# Editing a nanobody against a DUF4426 protein

The target was a DUF4426 domain-containing protein from Marinobacterium: MRSLMVLLLTSLFTLSVHAEQKQIERGYEVHYNAFNSSFVTPEVAAANSILRSKVRALVNVAVFKLEQNGDKTAVRANIKGEASNLLQQIQTIEFKPIIEGDAIYYIGGFRFSEEERMTIELEVTPDPNQAPIKVSFNQTFYTE

The starting nanobody, numbered sequentially along its chain, was: EVQLVESGGGLVQAGGSLRLSCVASGIDSPLLGMAWYRQPPGNERDWVATIFFGSTYYADSVKGRFTVSRDNAKNTLYLQMNSLEPEDTATYYCWDLTYQIWGQGTLVTVSS

All structures and binding effects described here were computed, and would need testing in the laboratory.

## Trial 1: F53D

F53D was predicted to diminish binding sharply. In the starting design, which served as the first reference, the CDR2 residue F53 lay against the target's I98, E100 and Y105. The variant could not be placed reliably on the target. Aspartate probably suited this site poorly because it removed a nonpolar surface and brought a negative charge near the target's E100.

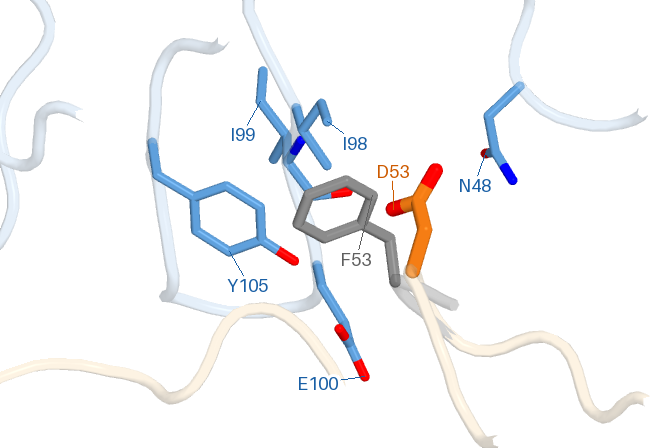
F53D near the target's I98, E100 and Y105, with the old side chain in gray, the new one in orange and target residues in blue. Throughout, dashed lines are the polar contacts of just the one model drawn; the description keeps to bonds found in a majority of the models.

## Trial 2: D28S/S29N/G33P/T98N

With D28S/S29N/G33P/T98N, the modelled interface improved greatly, and this design became the reference.

In CDR1, D28 had formed a salt bridge with the target's K22, but also sat near the like charges of E20 and E29. Neutral S28 hydrogen-bonded to the target's E20 and K22, and through its backbone to E20 and K72. Serine may have fitted this mix of charges better because its hydroxyl can both donate and accept hydrogen bonds.

The binder's N29 lost the hydrogen bond that serine had made to the target's H31, but rested against H31 and F64. Binder P33 only grazed the target's N60. In CDR3, N98 kept a backbone hydrogen bond to the target's N33 and added a hydrogen bond to N60. The binder's V2 also gained contact with the target's H18 and E20. Since the edits arrived together, none could be credited alone.

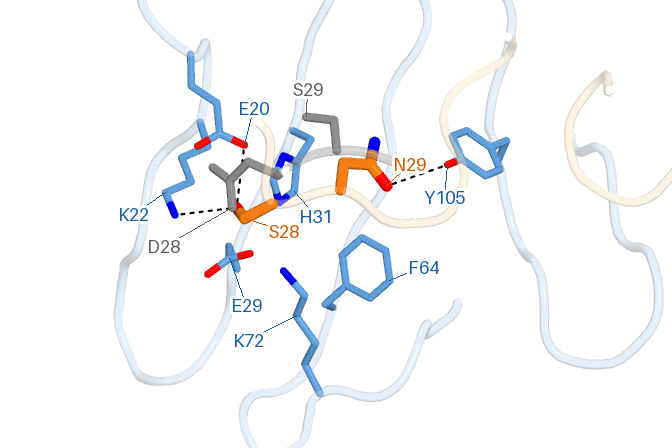
D28S and S29N among the target's E20, K22, E29, H31, F64 and K72.

## Trial 3: S55K

S55K gave a predicted gain and was carried into the reference. In CDR2, S55 had hydrogen-bonded to the target's E100, whereas K55 lay against that glutamate without those bonds. A positive charge near an acidic residue may have helped, although no salt bridge appeared in the model.

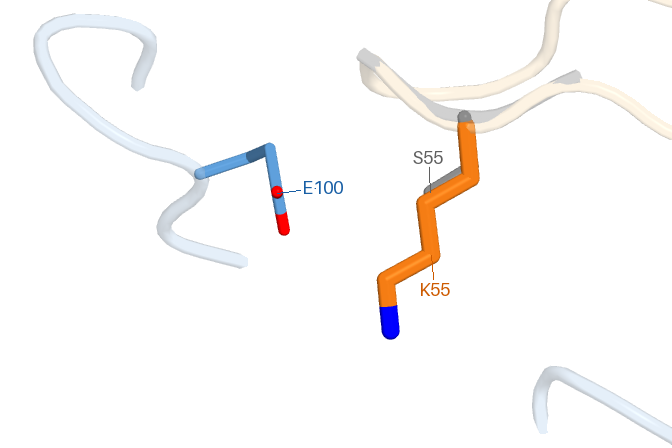
S55K beside the target's E100.

## Trial 4: Y57R

Y57R ranked far lower than the reference. The CDR2 tyrosine had covered V44 and A47 on a target helix while hydrogen-bonding to N48. With arginine, no dependable binding position emerged. A flexible, charged side chain was presumably a poor substitute for a flat ring over these small nonpolar residues.

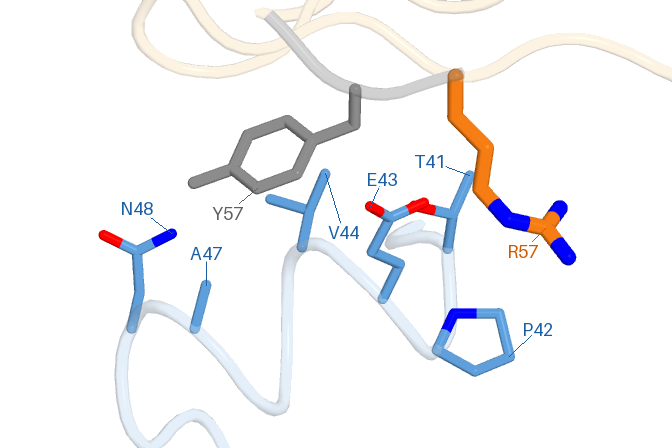
Y57R beside the target's V44, A47 and N48.

## Trial 5: N98Q

The modelled interface deteriorated markedly with N98Q. The binder's N98 had hydrogen-bonded to the target's N33 and N60. Glutamine still touched N33 but made none of those bonds, and nearby binder Q100 lost its contacts with the target's A34 and F35. Both side chains end in an amide, so the likely problem was reach: one extra methylene can carry that group past its partners.

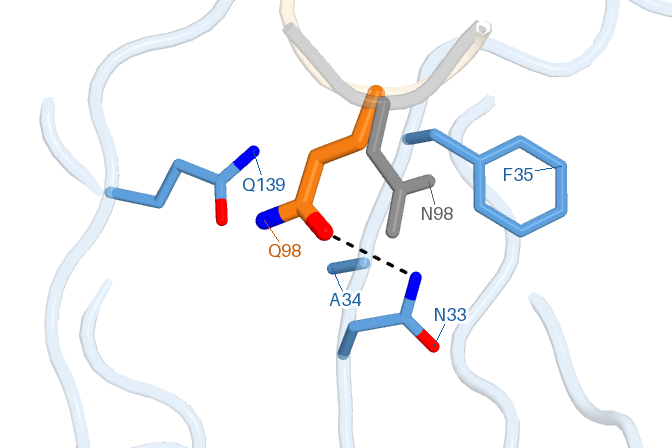
N98Q near the target's N33, A34 and F35, with the old binder laid onto the new pose.

## Trial 6: N29D/F53N/K55I/Q100W

N29D/F53N/K55I/Q100W produced a large predicted loss. In the reference, binder N29 touched the target's H31, F53 met N60, I98, Y105 and I107, and K55 lay against E100. Binder Q100 contacted the target's F35 and F39 and hydrogen-bonded to the backbone of A34.

The variant's placement was too uncertain to read new contacts. A polar residue on the nonpolar patch, a lost positive charge or a bulky tryptophan could each have contributed.

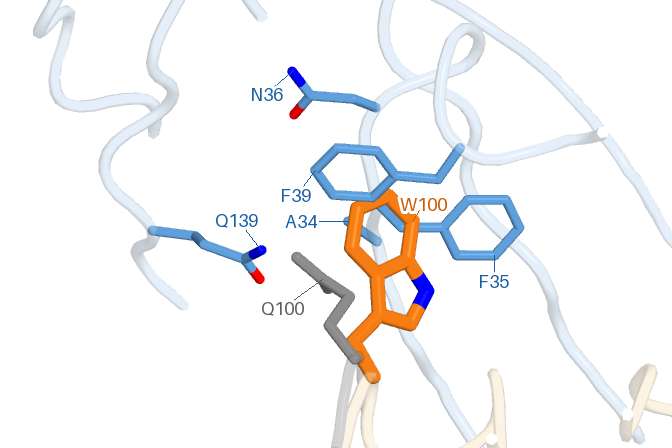
Q100W near the target's A34, F35 and F39, with the variant laid onto the earlier design's pose.

## Trial 7: S28P/F52L/Y57F/Y99K

S28P/F52L/Y57F/Y99K was predicted to weaken binding greatly, and the variant had no reliable pose. Proline at binder position 28 removed both the hydroxyl and the backbone NH available for hydrogen bonding. Leucine shrank F52, which had nestled among the target's V40, V44, N48 and I50. Phenylalanine at 57 lacked a hydroxyl to offer the target's N48, and lysine replaced the Y99 ring that had lain along the target's E20, Q21 and N33. The separate costs of these edits remained unknown.

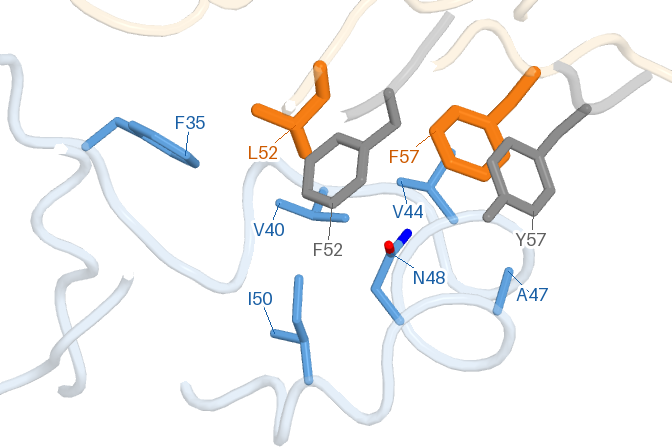
F52L and Y57F beside the target's V40, V44, A47, N48 and I50.

## Trial 8: P33L

P33L left predicted binding essentially unchanged, so the reference kept proline. At the end of CDR1, P33 had only brushed the target's N60, while leucine reached F35. Elsewhere, binder L32 gained contact with the target's Y105, but binder L31 lost F64 and A103. These shifts may have cancelled out, showing that an added nonpolar contact need not improve the whole interface.

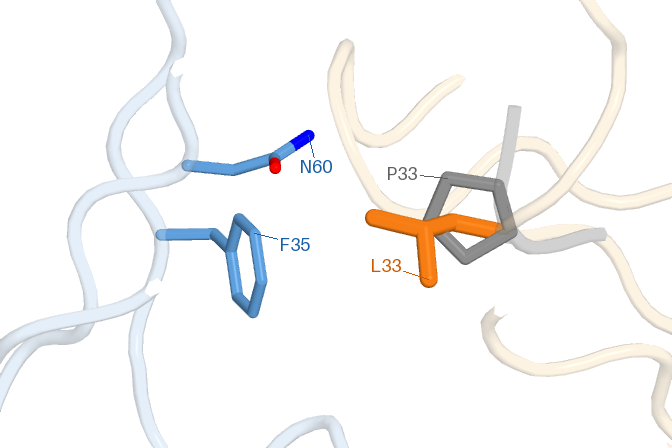
P33L near the target's F35 and N60.

## Trial 9: Y99N

A steep predicted loss followed Y99N. In CDR3, Y99 had lain along the target's E20, Q21 and N33 and hydrogen-bonded to the backbone of Q21. The shorter asparagine made only glancing contact with the target's H18 and N33, and binder V2 lost its hold on H18 and A19. Tyrosine's length and broad ring probably helped secure this stretch of the target next to the nanobody's N-terminus.

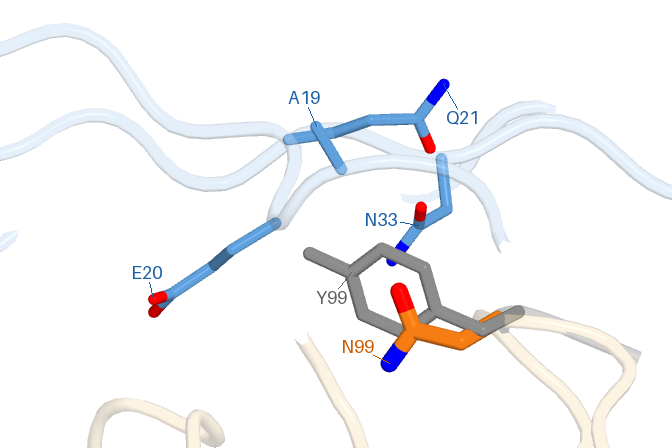
Y99N beside the target's E20, Q21 and N33.

## Trial 10: L31V/P33E/L97D/Y99A

L31V/P33E/L97D/Y99A ranked well below the reference, with no trustworthy model of the complex. Binder L31 had touched the target's F64, A103 and Y105, and L97 had rested on F35 and F39. The edits shortened L31, put acids at positions 33 and 97 near the target's aromatic residues, and removed the Y99 ring. Burying unpaired charges is usually costly, but this trial could not distinguish that effect from the loss of side-chain bulk.

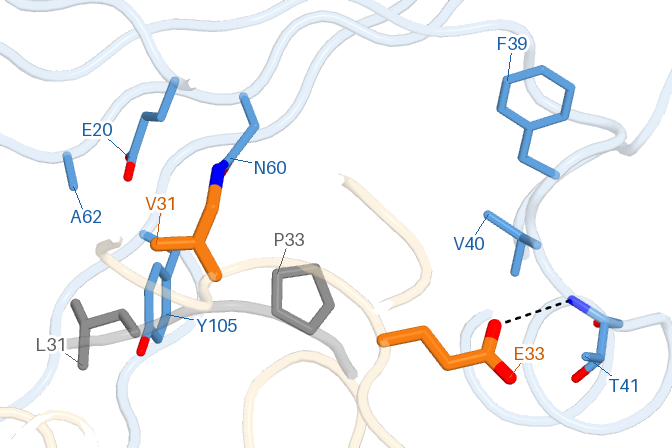
L31V and P33E with the target's F39, N60, A62 and Y105.

## Trial 11: F53A

F53A caused the modelled interface to deteriorate severely. Binder F53 had spanned the target's N60, I98, Y105 and I107, whereas alanine touched only Y105. Across the interface, binder N98 and Q100 lost hydrogen bonds to the target's N33 and A34. Being nonpolar was apparently not enough at position 53, where a lone methyl group covered little of the patch.

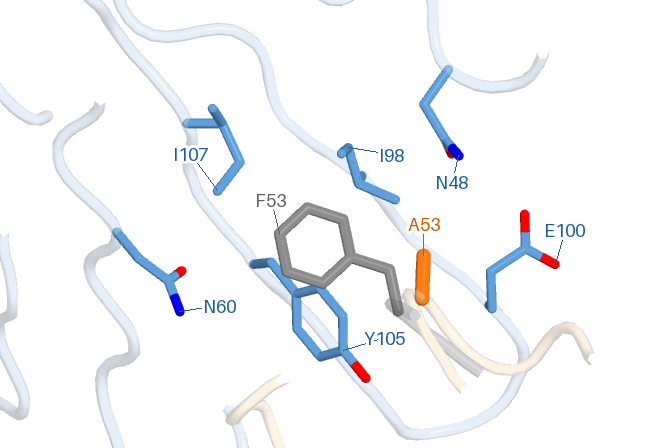
F53A near the target's N60, I98, Y105 and I107.

## Trial 12: L97T

L97T was predicted to diminish binding substantially. Threonine in CDR3 still touched the target's F35 and F39, as leucine had, so the local contacts did not explain the size of the loss. A shorter, more polar side chain may have fitted those rings less snugly. Farther away, binder S28 lost its hydrogen bonds to the target's E20.

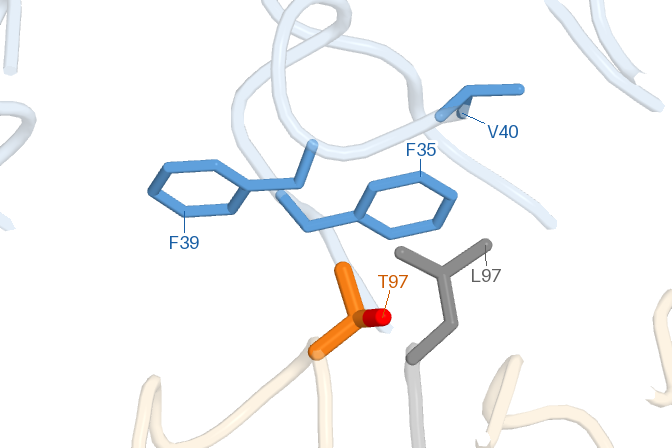
L97T against the target's F35, F39 and V40.

## Trial 13: Q100W

On its own, Q100W ranked much lower. Tryptophan kept the binder's contact with the target's F39, but lost F35 and the hydrogen bond to the backbone of A34. Neighbouring binder Y99 also stopped lying against the target's Q21 and N33. Despite the aromatic surroundings, the large ring seems to have disturbed the fit of CDR3.

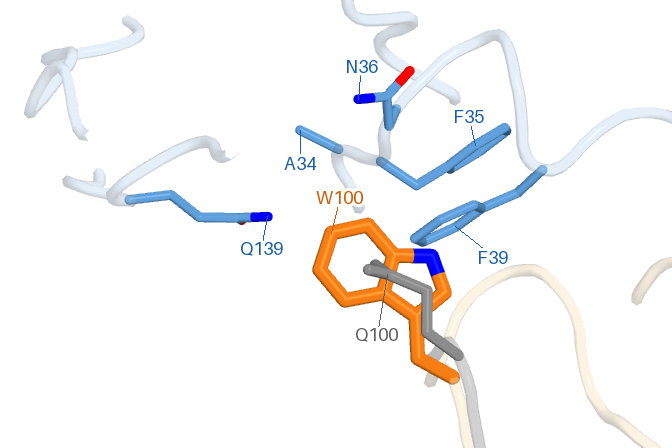
Q100W beside the target's A34, F35 and F39.

## Trial 14: S28D/N29Y/F52L/F53A

S28D/N29Y/F52L/F53A brought a heavy predicted loss. Binder D28 formed a salt bridge with the target's K72, but gave up serine's hydrogen bonds and sat near the like-charged E29. Binder Y29 found no lasting partner. In CDR2, L52 only skimmed the target's V44, N48 and I98, while A53 retained I98 and Y105 but lost N60 and I107. F53A had already ranked far lower alone, so the other edits' contributions were unclear.

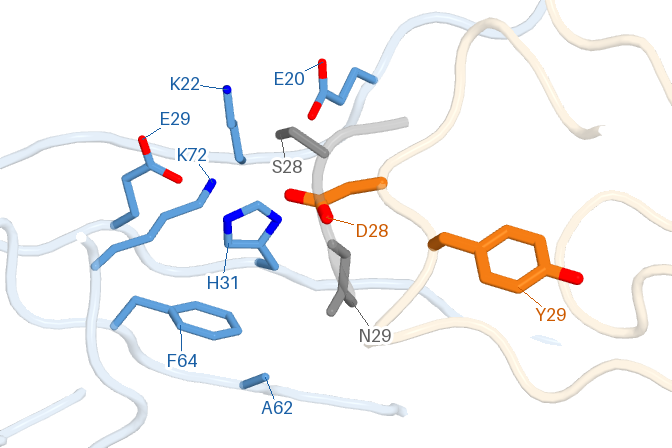
S28D and N29Y near the target's E20, K22, E29, H31 and K72.

## Trial 15: F53P

F53P was predicted to boost binding, and the variant became the reference. Binder P53 kept contact with the target's I98 and Y105, exchanging N60 and I107 for E100 and A103. In CDR1, S28 gained hydrogen bonds to the target's E29 and K72, and N29 gained a backbone bond to E20. Binder Q100 lost its contacts with the target's A34 and F35.

Position 53 therefore did not require an aromatic residue. Proline's compact nonpolar ring and restricted backbone may have set CDR2 against this patch in a way that alanine could not.

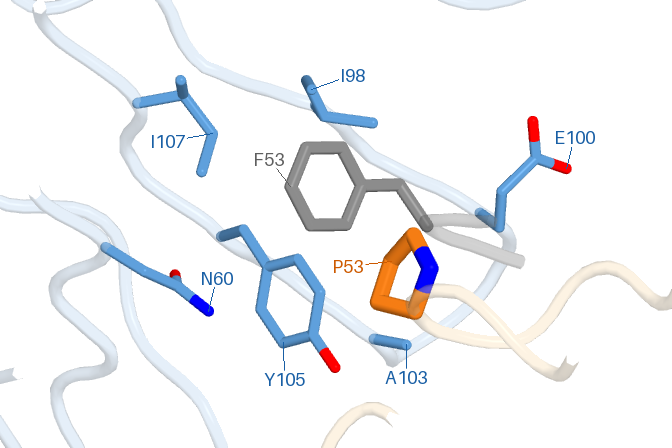
F53P among the target's I98, E100, A103 and Y105.

## Trial 16: S28D/N29Y/P53A/N98L

The modelled interface deteriorated strongly with S28D/N29Y/P53A/N98L, and the reference stayed unchanged. Binder D28 again traded serine's hydrogen bonds for a salt bridge to the target's K72, and Y29 made no stable contact. Binder A53 only grazed the target's N48, I98 and E100. L98 kept its backbone bond to the target's N33 but, having no amide side chain, lost the other hydrogen bonds to N33 and N60. Any of these changes could have contributed.

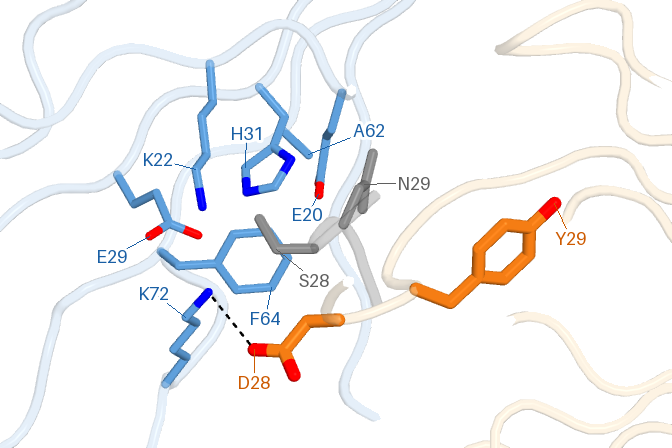
S28D and N29Y beside the target's E20, K22, E29, H31, F64 and K72.

## What the predictions favor

The best design carried D28S/S29N/G33P/F53P/S55K/T98N. It ranked far higher than the start, with a confidently modelled interface, and its sequence was: EVQLVESGGGLVQAGGSLRLSCVASGISNPLLPMAWYRQPPGNERDWVATIFPGKTYYADSVKGRFTVSRDNAKNTLYLQMNSLEPEDTATYYCWDLNYQIWGQGTLVTVSS

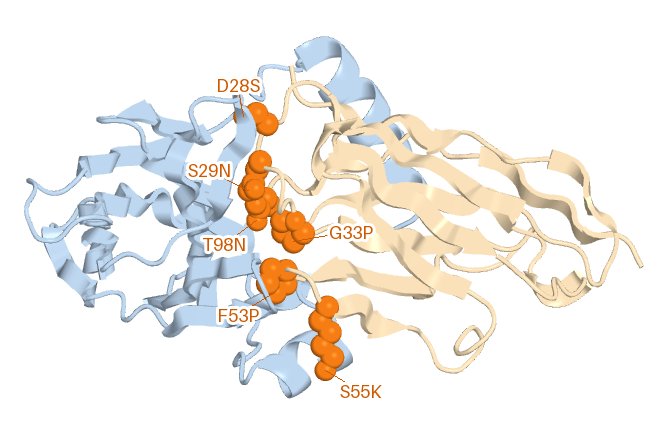
The whole final complex, with the target in pale blue, the binder in pale orange and side chains that differ from the start as orange spheres.

In CDR1, the predictions favored small, neutral hydrogen-bonding residues, S28 and N29, facing the target's E20, K22, E29 and K72, although neither was tested alone. Binder position 33 accepted proline or leucine.

In CDR2, they favored F52 and Y57 against the target helix bearing V44 and N48, with direct evidence only for Y57. Position 53 did best with proline, then phenylalanine, against the target's I98 and Y105, and position 55 preferred lysine to serine beside the target's E100.

In CDR3, they favored nonpolar L97 on the target's F35 and F39, the short amide of N98 between the target's N33 and N60, and the ring of Y99 reaching the target's Q21. Glutamine did better than tryptophan at binder position 100.

The predictions argued against putting charges on nonpolar patches, as with F53D and Y57R, trimming side chains, as with F53A, L97T and Y99N, and enlarging binder positions 98 and 100.